# Minibinder design against a RidA family protein

The target is a RidA family protein from Ferrovibrio sp.

Target sequence: MQRKLNPPEAMAPAGPYSQAIEVQAEARLLYISGQVGVDATGRTGIGILEQAQMAWTNIGRILRSTHMEPSDLVKVTIYYAQTVEINHAMRLALGTIRERFMEGARPTSTAMFVHRLMKPEWLIEIEAVAARK

Starting minibinder sequence: SDDDDEFALSLDDLVKALALLAPEVLQNNVRYELNVAVKNDGRSPEEMVARILAALQEALGDAFGKVEVDLKITIDEQGRLRAKARMRRKPQ

Computed backbone of the complex, before any changes:
Amino acid sequence: MQRKLNPPEAMAPAGPYSQAIEVQAEARLLYISGQVGVDATGRTGIGILEQAQMAWTNIGRILRSTHMEPSDLVKVTIYYAQTVEINHAMRLALGTIRERFMEGARPTSTAMFVHRLMKPEWLIEIEAVAARK
Amino acid sequence: SDDDDEFALSLDDLVKALALLAPEVLQNNVRYELNVAVKNDGRSPEEMVARILAALQEALGDAFGKVEVDLKITIDEQGRLRAKARMRRKPQ
Repeated sequence: MQRKLNPPEAMAPAGPYSQAIEVQAEARLLYISGQVGVDATGRTGIGILEQAQMAWTNIGRILRSTHMEPSDLVKVTIYYAQTVEINHAMRLALGTIRERFMEGARPTSTAMFVHRLMKPEWLIEIEAVAARK
Repeated sequence: SDDDDEFALSLDDLVKALALLAPEVLQNNVRYELNVAVKNDGRSPEEMVARILAALQEALGDAFGKVEVDLKITIDEQGRLRAKARMRRKPQ
């Protein structure tokens, strides 16, 4: 259903993502609202690693509720609050958490720092699109 | 239920994350505090702590003694294991 594209004319991916994904018109699409590091009880994770784990878990729960899995992800967009320091080592540690969730999936991906998220304690927000026939 | 298995880190994932962060404690005098879900793989909390500390010693080598590591494996109300870790440079 999906076709992952990493054309040789483009820069090779610098991480675990695809440069593009082509989706056929017959696919059902799932648009996933931004997920933050908050669990089902309403508790916010204390630090960036816990919140990242929670946010990916929330995406996984939504995928499962629609009979999808991480390999069906087409696009993820990751927003980091500027209020937390994320140095190179922390970015690699966050990548380990992401890879555990992804289990080899390579969606198209954008990550950026923003001035702040909608609550000051929120350190990460992840929105996504998935597709499956 | 089995659908409540969030994408918890394996012990190997946790070891990898901590090993990536530990040298920054010494090189840049940063402090790390983390609290993450870890898969229950049948090891006791004591075995998990020992495995993590061994990996940190391997990652830091002779400098391991310069890092203060507070590490605790606990069970949350849902029966899931959590790793709480603090790492900082020891005071001199």

All structures and binding outcomes here are predictions drawn from modeled interfaces, not measurements.

## 1. Binder position 21

Tyrosine in place of Leu21 in the binder is expected to lower affinity sharply. The leucine, on the first helix, rests against the target's Ala89, Met90 and Ala93. The mutant cannot be placed with confidence, but this nonpolar patch may be a poor home for a hydroxyl group.

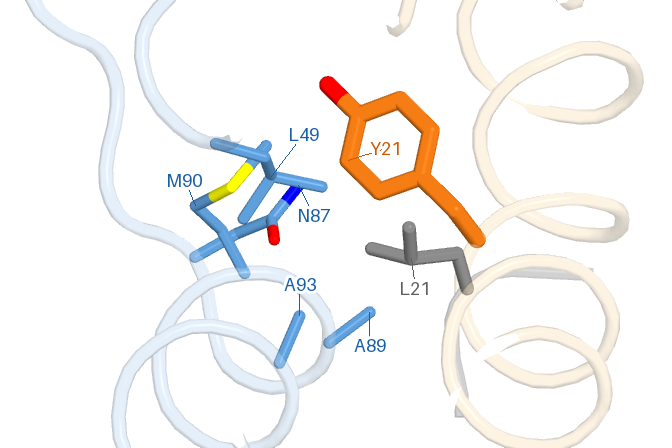
Tyrosine in place of Leu21 near target Ala89, Met90 and Ala93, with the old side chain gray, the new one orange and target residues blue. Only one of the repeated predictions is pictured each time, with dashes for its possible hydrogen bonds; some don't hold up in repeat predictions, and the text doesn't count them.

## 2. Binder position 20

The read on alanine in place of Leu20 is a probable loss in affinity. Leu20 lies against target Leu92, and the mutant has no dependable binding model. The starting design may need that hydrophobic contact, which a methyl group would struggle to supply.

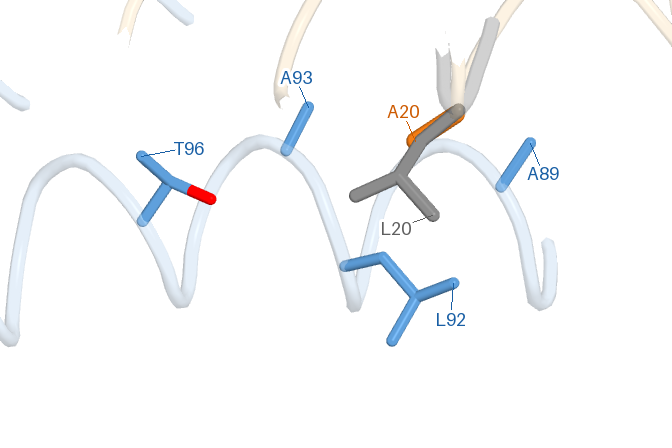
Alanine in place of Leu20, with target Ala89, Leu92 and Ala93.

## 3. Binder position 13

Applied to the parent sequence, glutamate in place of Asp13 is predicted to be binding-neutral. The longer acid keeps the contact with target Thr96 and reaches Arg100 to form a salt bridge. Exposed ion pairs often contribute little, which may apply here. The mutation is not kept.

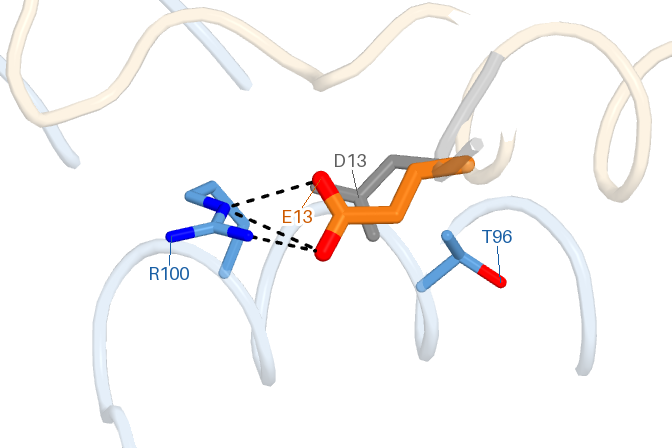
Glutamate in place of Asp13, with target Thr96 and Arg100.

## 4. Binder positions 7, 17 and 21

Valine in place of Phe7, isoleucine in place of Ala17 and phenylalanine in place of Leu21 are together expected to raise affinity greatly. Phe7, in the N-terminal loop, lies on target Thr57, Gly60 and Phe101. Val7 nestles among Gln53, Trp56, Thr57 and Phe101, and its backbone hydrogen-bonds to Gln53 and Thr57.

Where Ala17 only grazes target Ala93, Ile17 presses on Ala93 and Thr96. Phe21 covers the same patch as the leucine. Binder Asp5 gains a salt bridge to target Arg61, while binder Leu9 and Glu24 lose some packing. A closer-seated loop and a fuller helix face could both help, so no single mutation gets the credit. This mutant becomes the parent sequence.

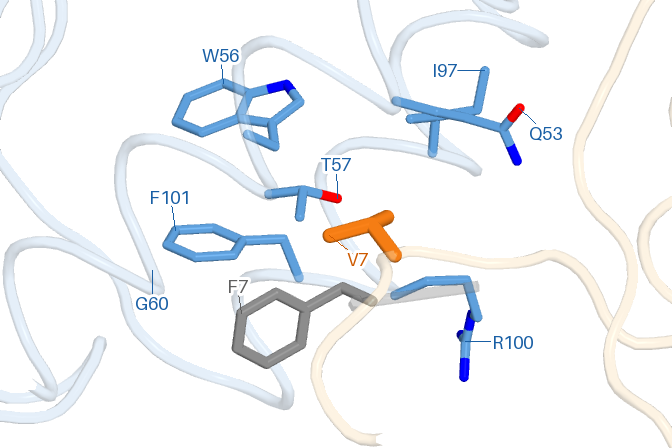
Valine in place of Phe7, with target Gln53, Trp56, Thr57 and Phe101.

## 5. Binder positions 7, 13 and 21

Threonine in place of Val7, glutamate in place of Asp13 and tyrosine in place of Phe21 probably bring a large loss in affinity. Thr7 hydrogen-bonds to target Thr57 but no longer packs against Trp56 or Phe101. Glu13 lacks the salt bridge that Asp13 makes to target Arg100 in this parent, and Tyr21 retains only Ala89 of its target patch. Added polarity at the nonpolar sites is a plausible cause. The parent stands.

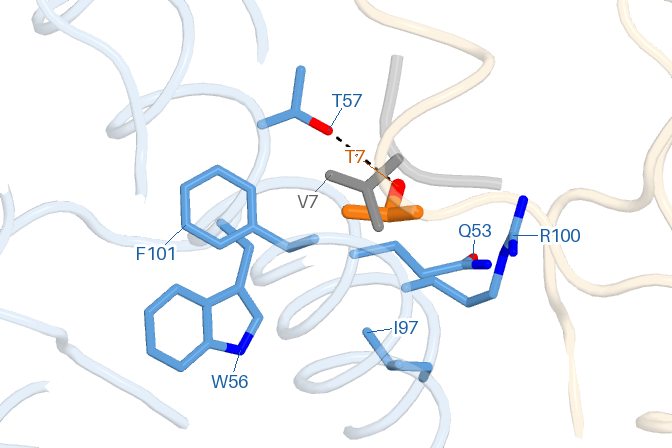
Threonine in place of Val7, with target Gln53, Trp56, Thr57 and Phe101.

## 6. Binder positions 5 and 21

Applied to the parent sequence, valine in place of Asp5 with isoleucine in place of Phe21 is predicted to disfavor binding. Val5 stays against target Arg61 and Arg64 but cannot form the salt bridge. Ile21 only brushes target Ala89, leaving Met90 and Ala93, and binder Val7 loses its hydrogen bond to target Gln53. Either mutation could be responsible, and neither is kept.

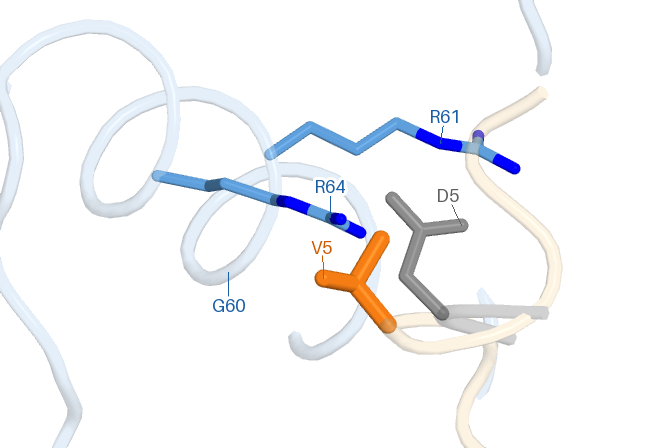
Valine in place of Asp5, with target Gly60, Arg61 and Arg64.

## 7. Binder positions 9, 13 and 35

Aspartate in place of Leu9, glutamate in place of Asp13 and tyrosine in place of Asn35 are expected to lower affinity sharply. In the parent, Leu9 lightly touches the target around Ile97, Asp13 pairs with target Arg100, and Asn35 contacts target Ile46 and Glu50. No reliable complex emerges for the mutant. A charge beside Ile97 could be costly, but the cause is unresolved and the parent stays.

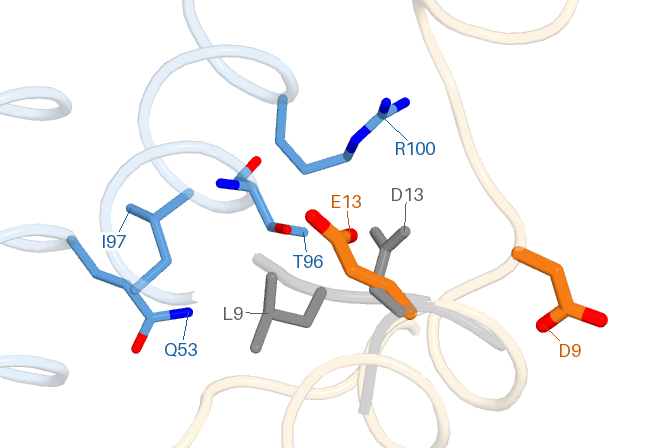
Glutamate in place of Asp13 and aspartate in place of Leu9, overlaid on the parent's pose near target Thr96, Ile97 and Arg100.

## 8. Binder positions 20 and 37

The read on valine in place of Leu20 plus aspartate in place of Ala37 is probably a large drop in affinity. Val20 keeps the contact with target Leu92 and adds Ala89. Asp37, on the first strand, preserves the backbone hydrogen bond to target Gln53 but brings a negative charge close to Glu50. Repulsion is a reasonable suspect, although binder Asp5 also loses its contacts. Both mutations are dropped.

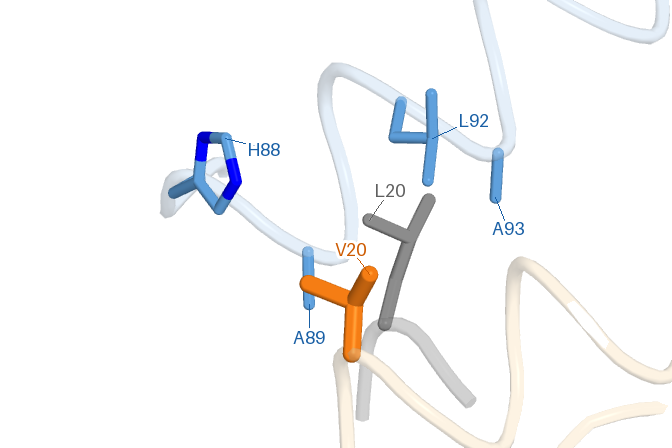
Valine in place of Leu20, with target Ala89, Leu92 and Ala93.

## 9. Binder positions 5, 7 and 8

Applied to the parent sequence, glycine in place of Asp5, arginine in place of Val7 and leucine in place of Ala8 are predicted to strongly disfavor binding. The mutant's position on the target is uncertain. Ala8 has little contact to lose, but glycine removes the acid facing target Arg61, and arginine brings a long, charged chain to the site by target Trp56 and Phe101. These may unseat the loop, and the parent is retained.

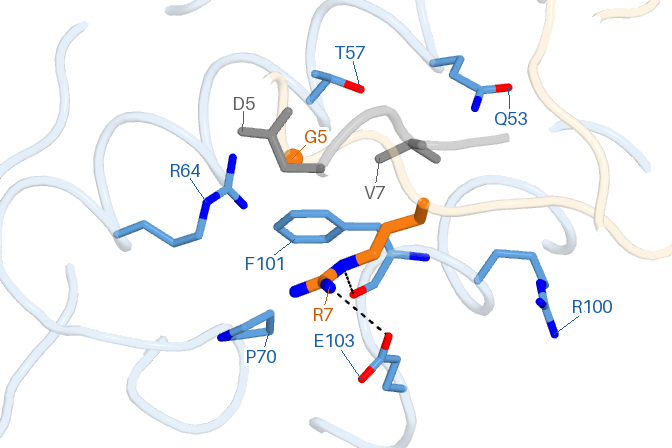
Arginine in place of Val7 and glycine in place of Asp5, with target Thr57, Arg64, Arg100 and Phe101.

## 10. Binder positions 6, 9 and 21

Valine in place of Glu6, isoleucine in place of Leu9 and valine in place of Phe21 are expected to lower affinity substantially. Position 6 remains peripheral, and Ile9 packs more firmly on target Thr96 and Ile97. Val21, however, reaches only target Ala89, and binder Tyr32 also leaves target Met90. Uncovering that methionine may outweigh the added packing. None of these is carried forward.

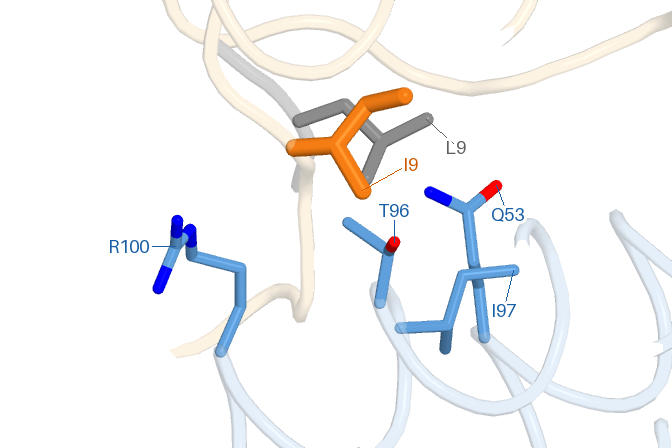
Isoleucine in place of Leu9, with target Thr96, Ile97 and Arg100.

## 11. Binder position 21

Tyrosine in place of Phe21 probably means a loss in affinity. The ring stays on target Ala89 but leaves Met90 and Ala93, and binder Ile17 and Tyr32 lose packing too. Only a hydroxyl has been added, which suggests, in line with the first mutant, that this patch prefers a wholly nonpolar partner. Phe21 stays.

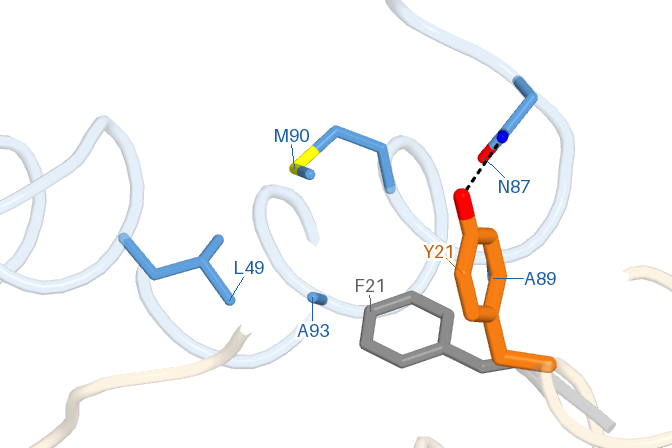
Tyrosine in place of Phe21, with target Ala89, Met90 and Ala93.

## 12. Binder position 2

Applied to the parent sequence, glutamate in place of Asp2 is binding-neutral in the model. Either acid merely skims target Arg61, so extra length near the chain's end seems to offer nothing. Asp2 is retained.

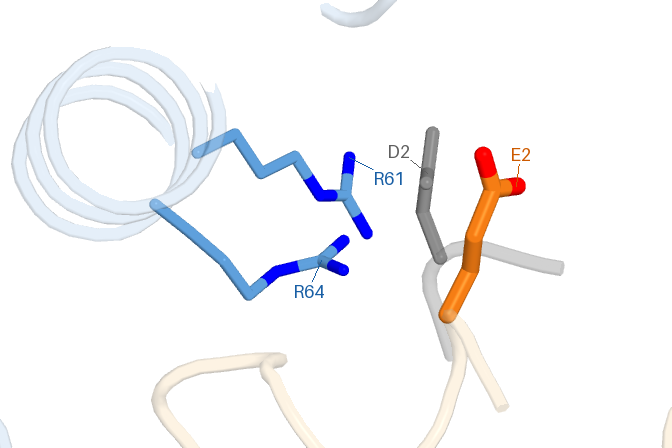
Glutamate in place of Asp2, with target Arg61 and Arg64.

## 13. Binder positions 2, 13 and 37

Glutamate in place of Asp2, lysine in place of Asp13 and phenylalanine in place of Ala37 are expected to lower affinity sharply. The model finds no convincing placement. Glu2 is neutral alone, which points to the other mutations. Lys13 would swap an attraction to target Arg100 for repulsion, though an effect of the ring at position 37 cannot be excluded. The parent stands.

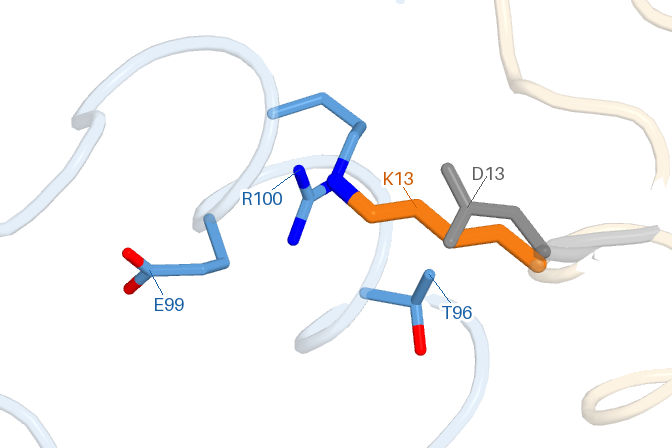
Lysine in place of Asp13, overlaid on the parent's pose near target Thr96, Glu99 and Arg100.

## 14. Binder position 35

The read on histidine in place of Asn35 is a probable gain in affinity. This strand residue keeps its backbone hydrogen bond with target Glu50 and its packing on Ile46, though it packs less on Glu50. Binder Leu20 gains target Ala89, while binder Tyr32 and Val36 lose some contact. The ring may suit Ile46 better than an amide does, but the contacts do not clearly explain the gain. His35 joins the parent sequence.

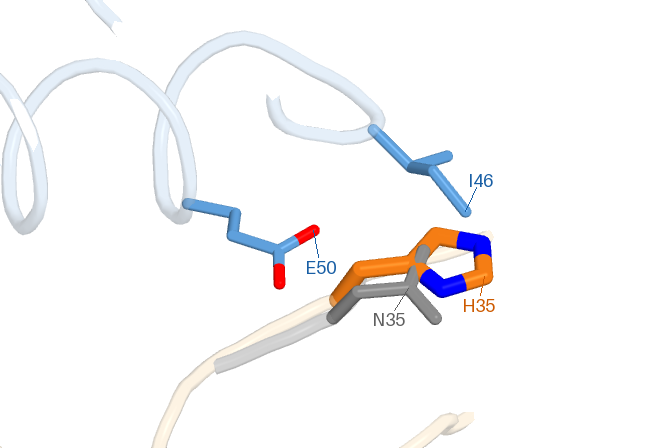
Histidine in place of Asn35, with target Ile46 and Glu50.

## 15. Binder position 6

Applied to the parent sequence, leucine in place of Glu6 is predicted to be binding-neutral. Both side chains make only glancing contact with target Thr57, so the leucine probably has little surface to bury against. It is not kept.

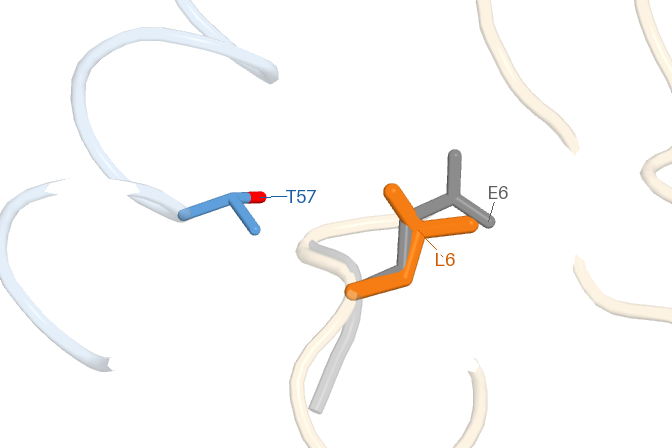
Leucine in place of Glu6, with target Thr57.

## 16. Binder position 8

Proline in place of Ala8 in the binder is expected to lower affinity greatly. Position 8 hardly touches target Gln53 and Arg100 either way, but neighboring binder Val7 loses its packing on target Gln53 and Trp56. Proline's constrained backbone likely bends the loop out of its preferred shape. Ala8 stays.

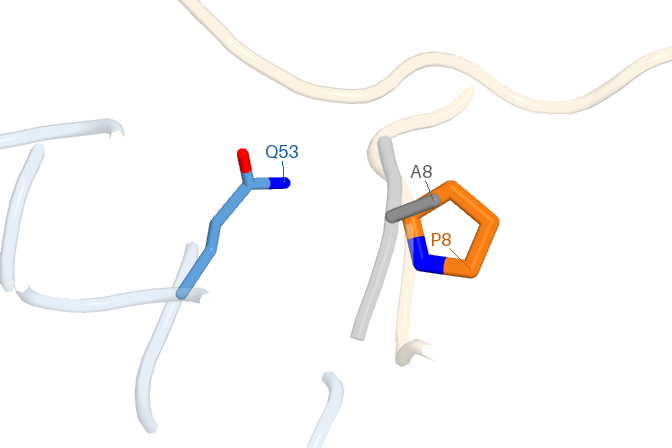
Proline in place of Ala8, with target Gln53.

## 17. Binder position 13

Glutamate in place of Asp13 probably makes no real difference to affinity in this parent. Both acids contact target Thr96 and form a salt bridge with Arg100, though glutamate packs less against the arginine. Charge appears to matter more than length, and Asp13 remains.

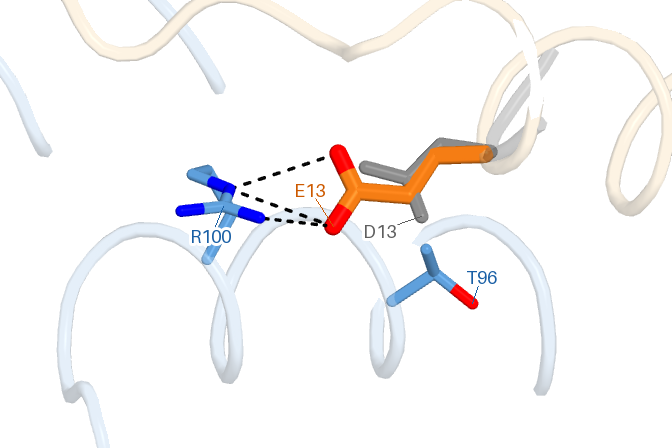
Glutamate in place of Asp13, with target Thr96 and Arg100.

## 18. Binder positions 10 and 20

Applied to the parent sequence, threonine in place of Ser10 with alanine in place of Leu20 is predicted to favor binding. Thr10 brushes target Arg100, where serine has no steady contact. Ala20 keeps target Ala89 and gives up Leu92. Binder Glu24 gains target Asn87, while binder Phe21 loses target Ala93.

These shifts do not readily explain the gain. Ala20 alone is unfavorable in the starting design, so either Thr10 compensates or the intervening mutations make the leucine dispensable. Both mutations enter the parent sequence.

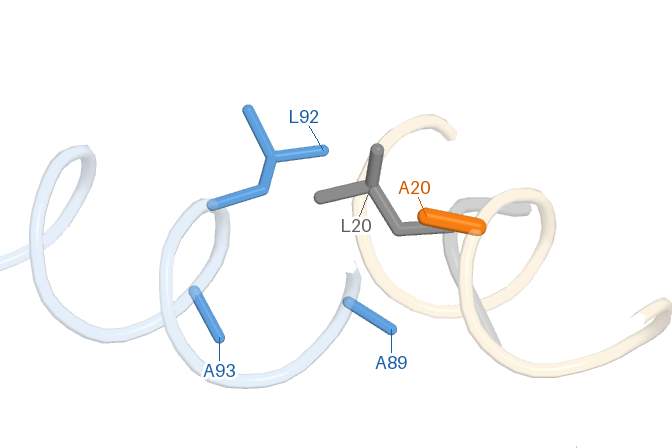
Alanine in place of Leu20, with target Ala89, Leu92 and Ala93.

## 19. Binder positions 16 and 37

Proline in place of Lys16 and phenylalanine in place of Ala37 are expected to leave affinity intact. Position 16 stays marginal beside target Leu92. Phe37 keeps the backbone bond to target Gln53 and adds packing on Glu50, Gln53 and Met54, while binder Leu34 leaves target Leu49. Gains and losses may cancel, and neither mutation is kept. The ring's apparent tolerance makes Lys13 the likelier problem in mutant 13.

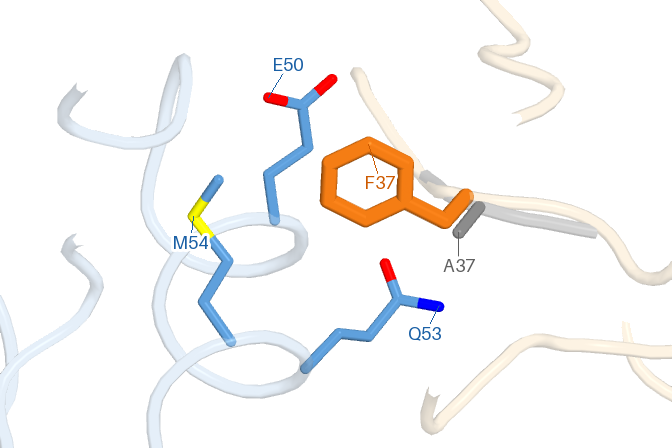
Phenylalanine in place of Ala37, with target Glu50, Gln53 and Met54.

## What the predictions favor

Mutant 18 is the best design overall, with a confidently modeled interface and much stronger predicted binding than the start. It carries Val7, Thr10, Ile17, Ala20, Phe21 and His35.

Final sequence: SDDDDEVALTLDDLVKILAAFAPEVLQNNVRYELHVAVKNDGRSPEEMVARILAALQEALGDAFGKVEVDLKITIDEQGRLRAKARMRRKPQ

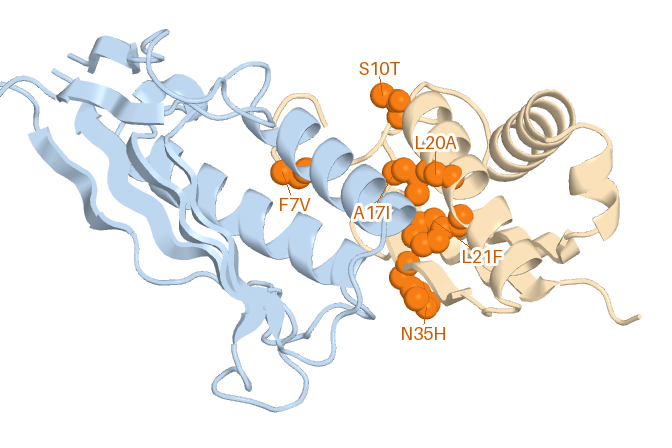
The final complex, with the target pale blue, the binder pale orange and side chains that differ from the start as orange spheres.

In the binder's N-terminal loop, the predictions favor a compact nonpolar residue at position 7, against target Trp56 and Phe101, with its backbone bonded to Gln53 and Thr57. Binder Leu9 adds packing on target Ile97. Acids at binder positions 5 and 13 complement the target's arginines, Arg61 and Arg64 for the former and Arg100 for the latter.

On the binder's helix, they favor hydrophobic bulk: isoleucine at 17 against target Ala93 and Thr96, and phenylalanine at 21 against target Ala89 and Met90. The best size at position 20 appears to depend on the rest of the sequence. On the strand, they favor histidine at 35 beside target Ile46, with backbone hydrogen bonds from positions 35 and 37 to target Glu50 and Gln53. Binder Leu34 and Val36 cover target Leu49.

The clearest things to avoid are tyrosine at binder position 21 and proline at 8. Combined mutants also argue, less directly, against polar residues at 7, isoleucine or valine at 21, a positive charge at 13 and an acid at 37.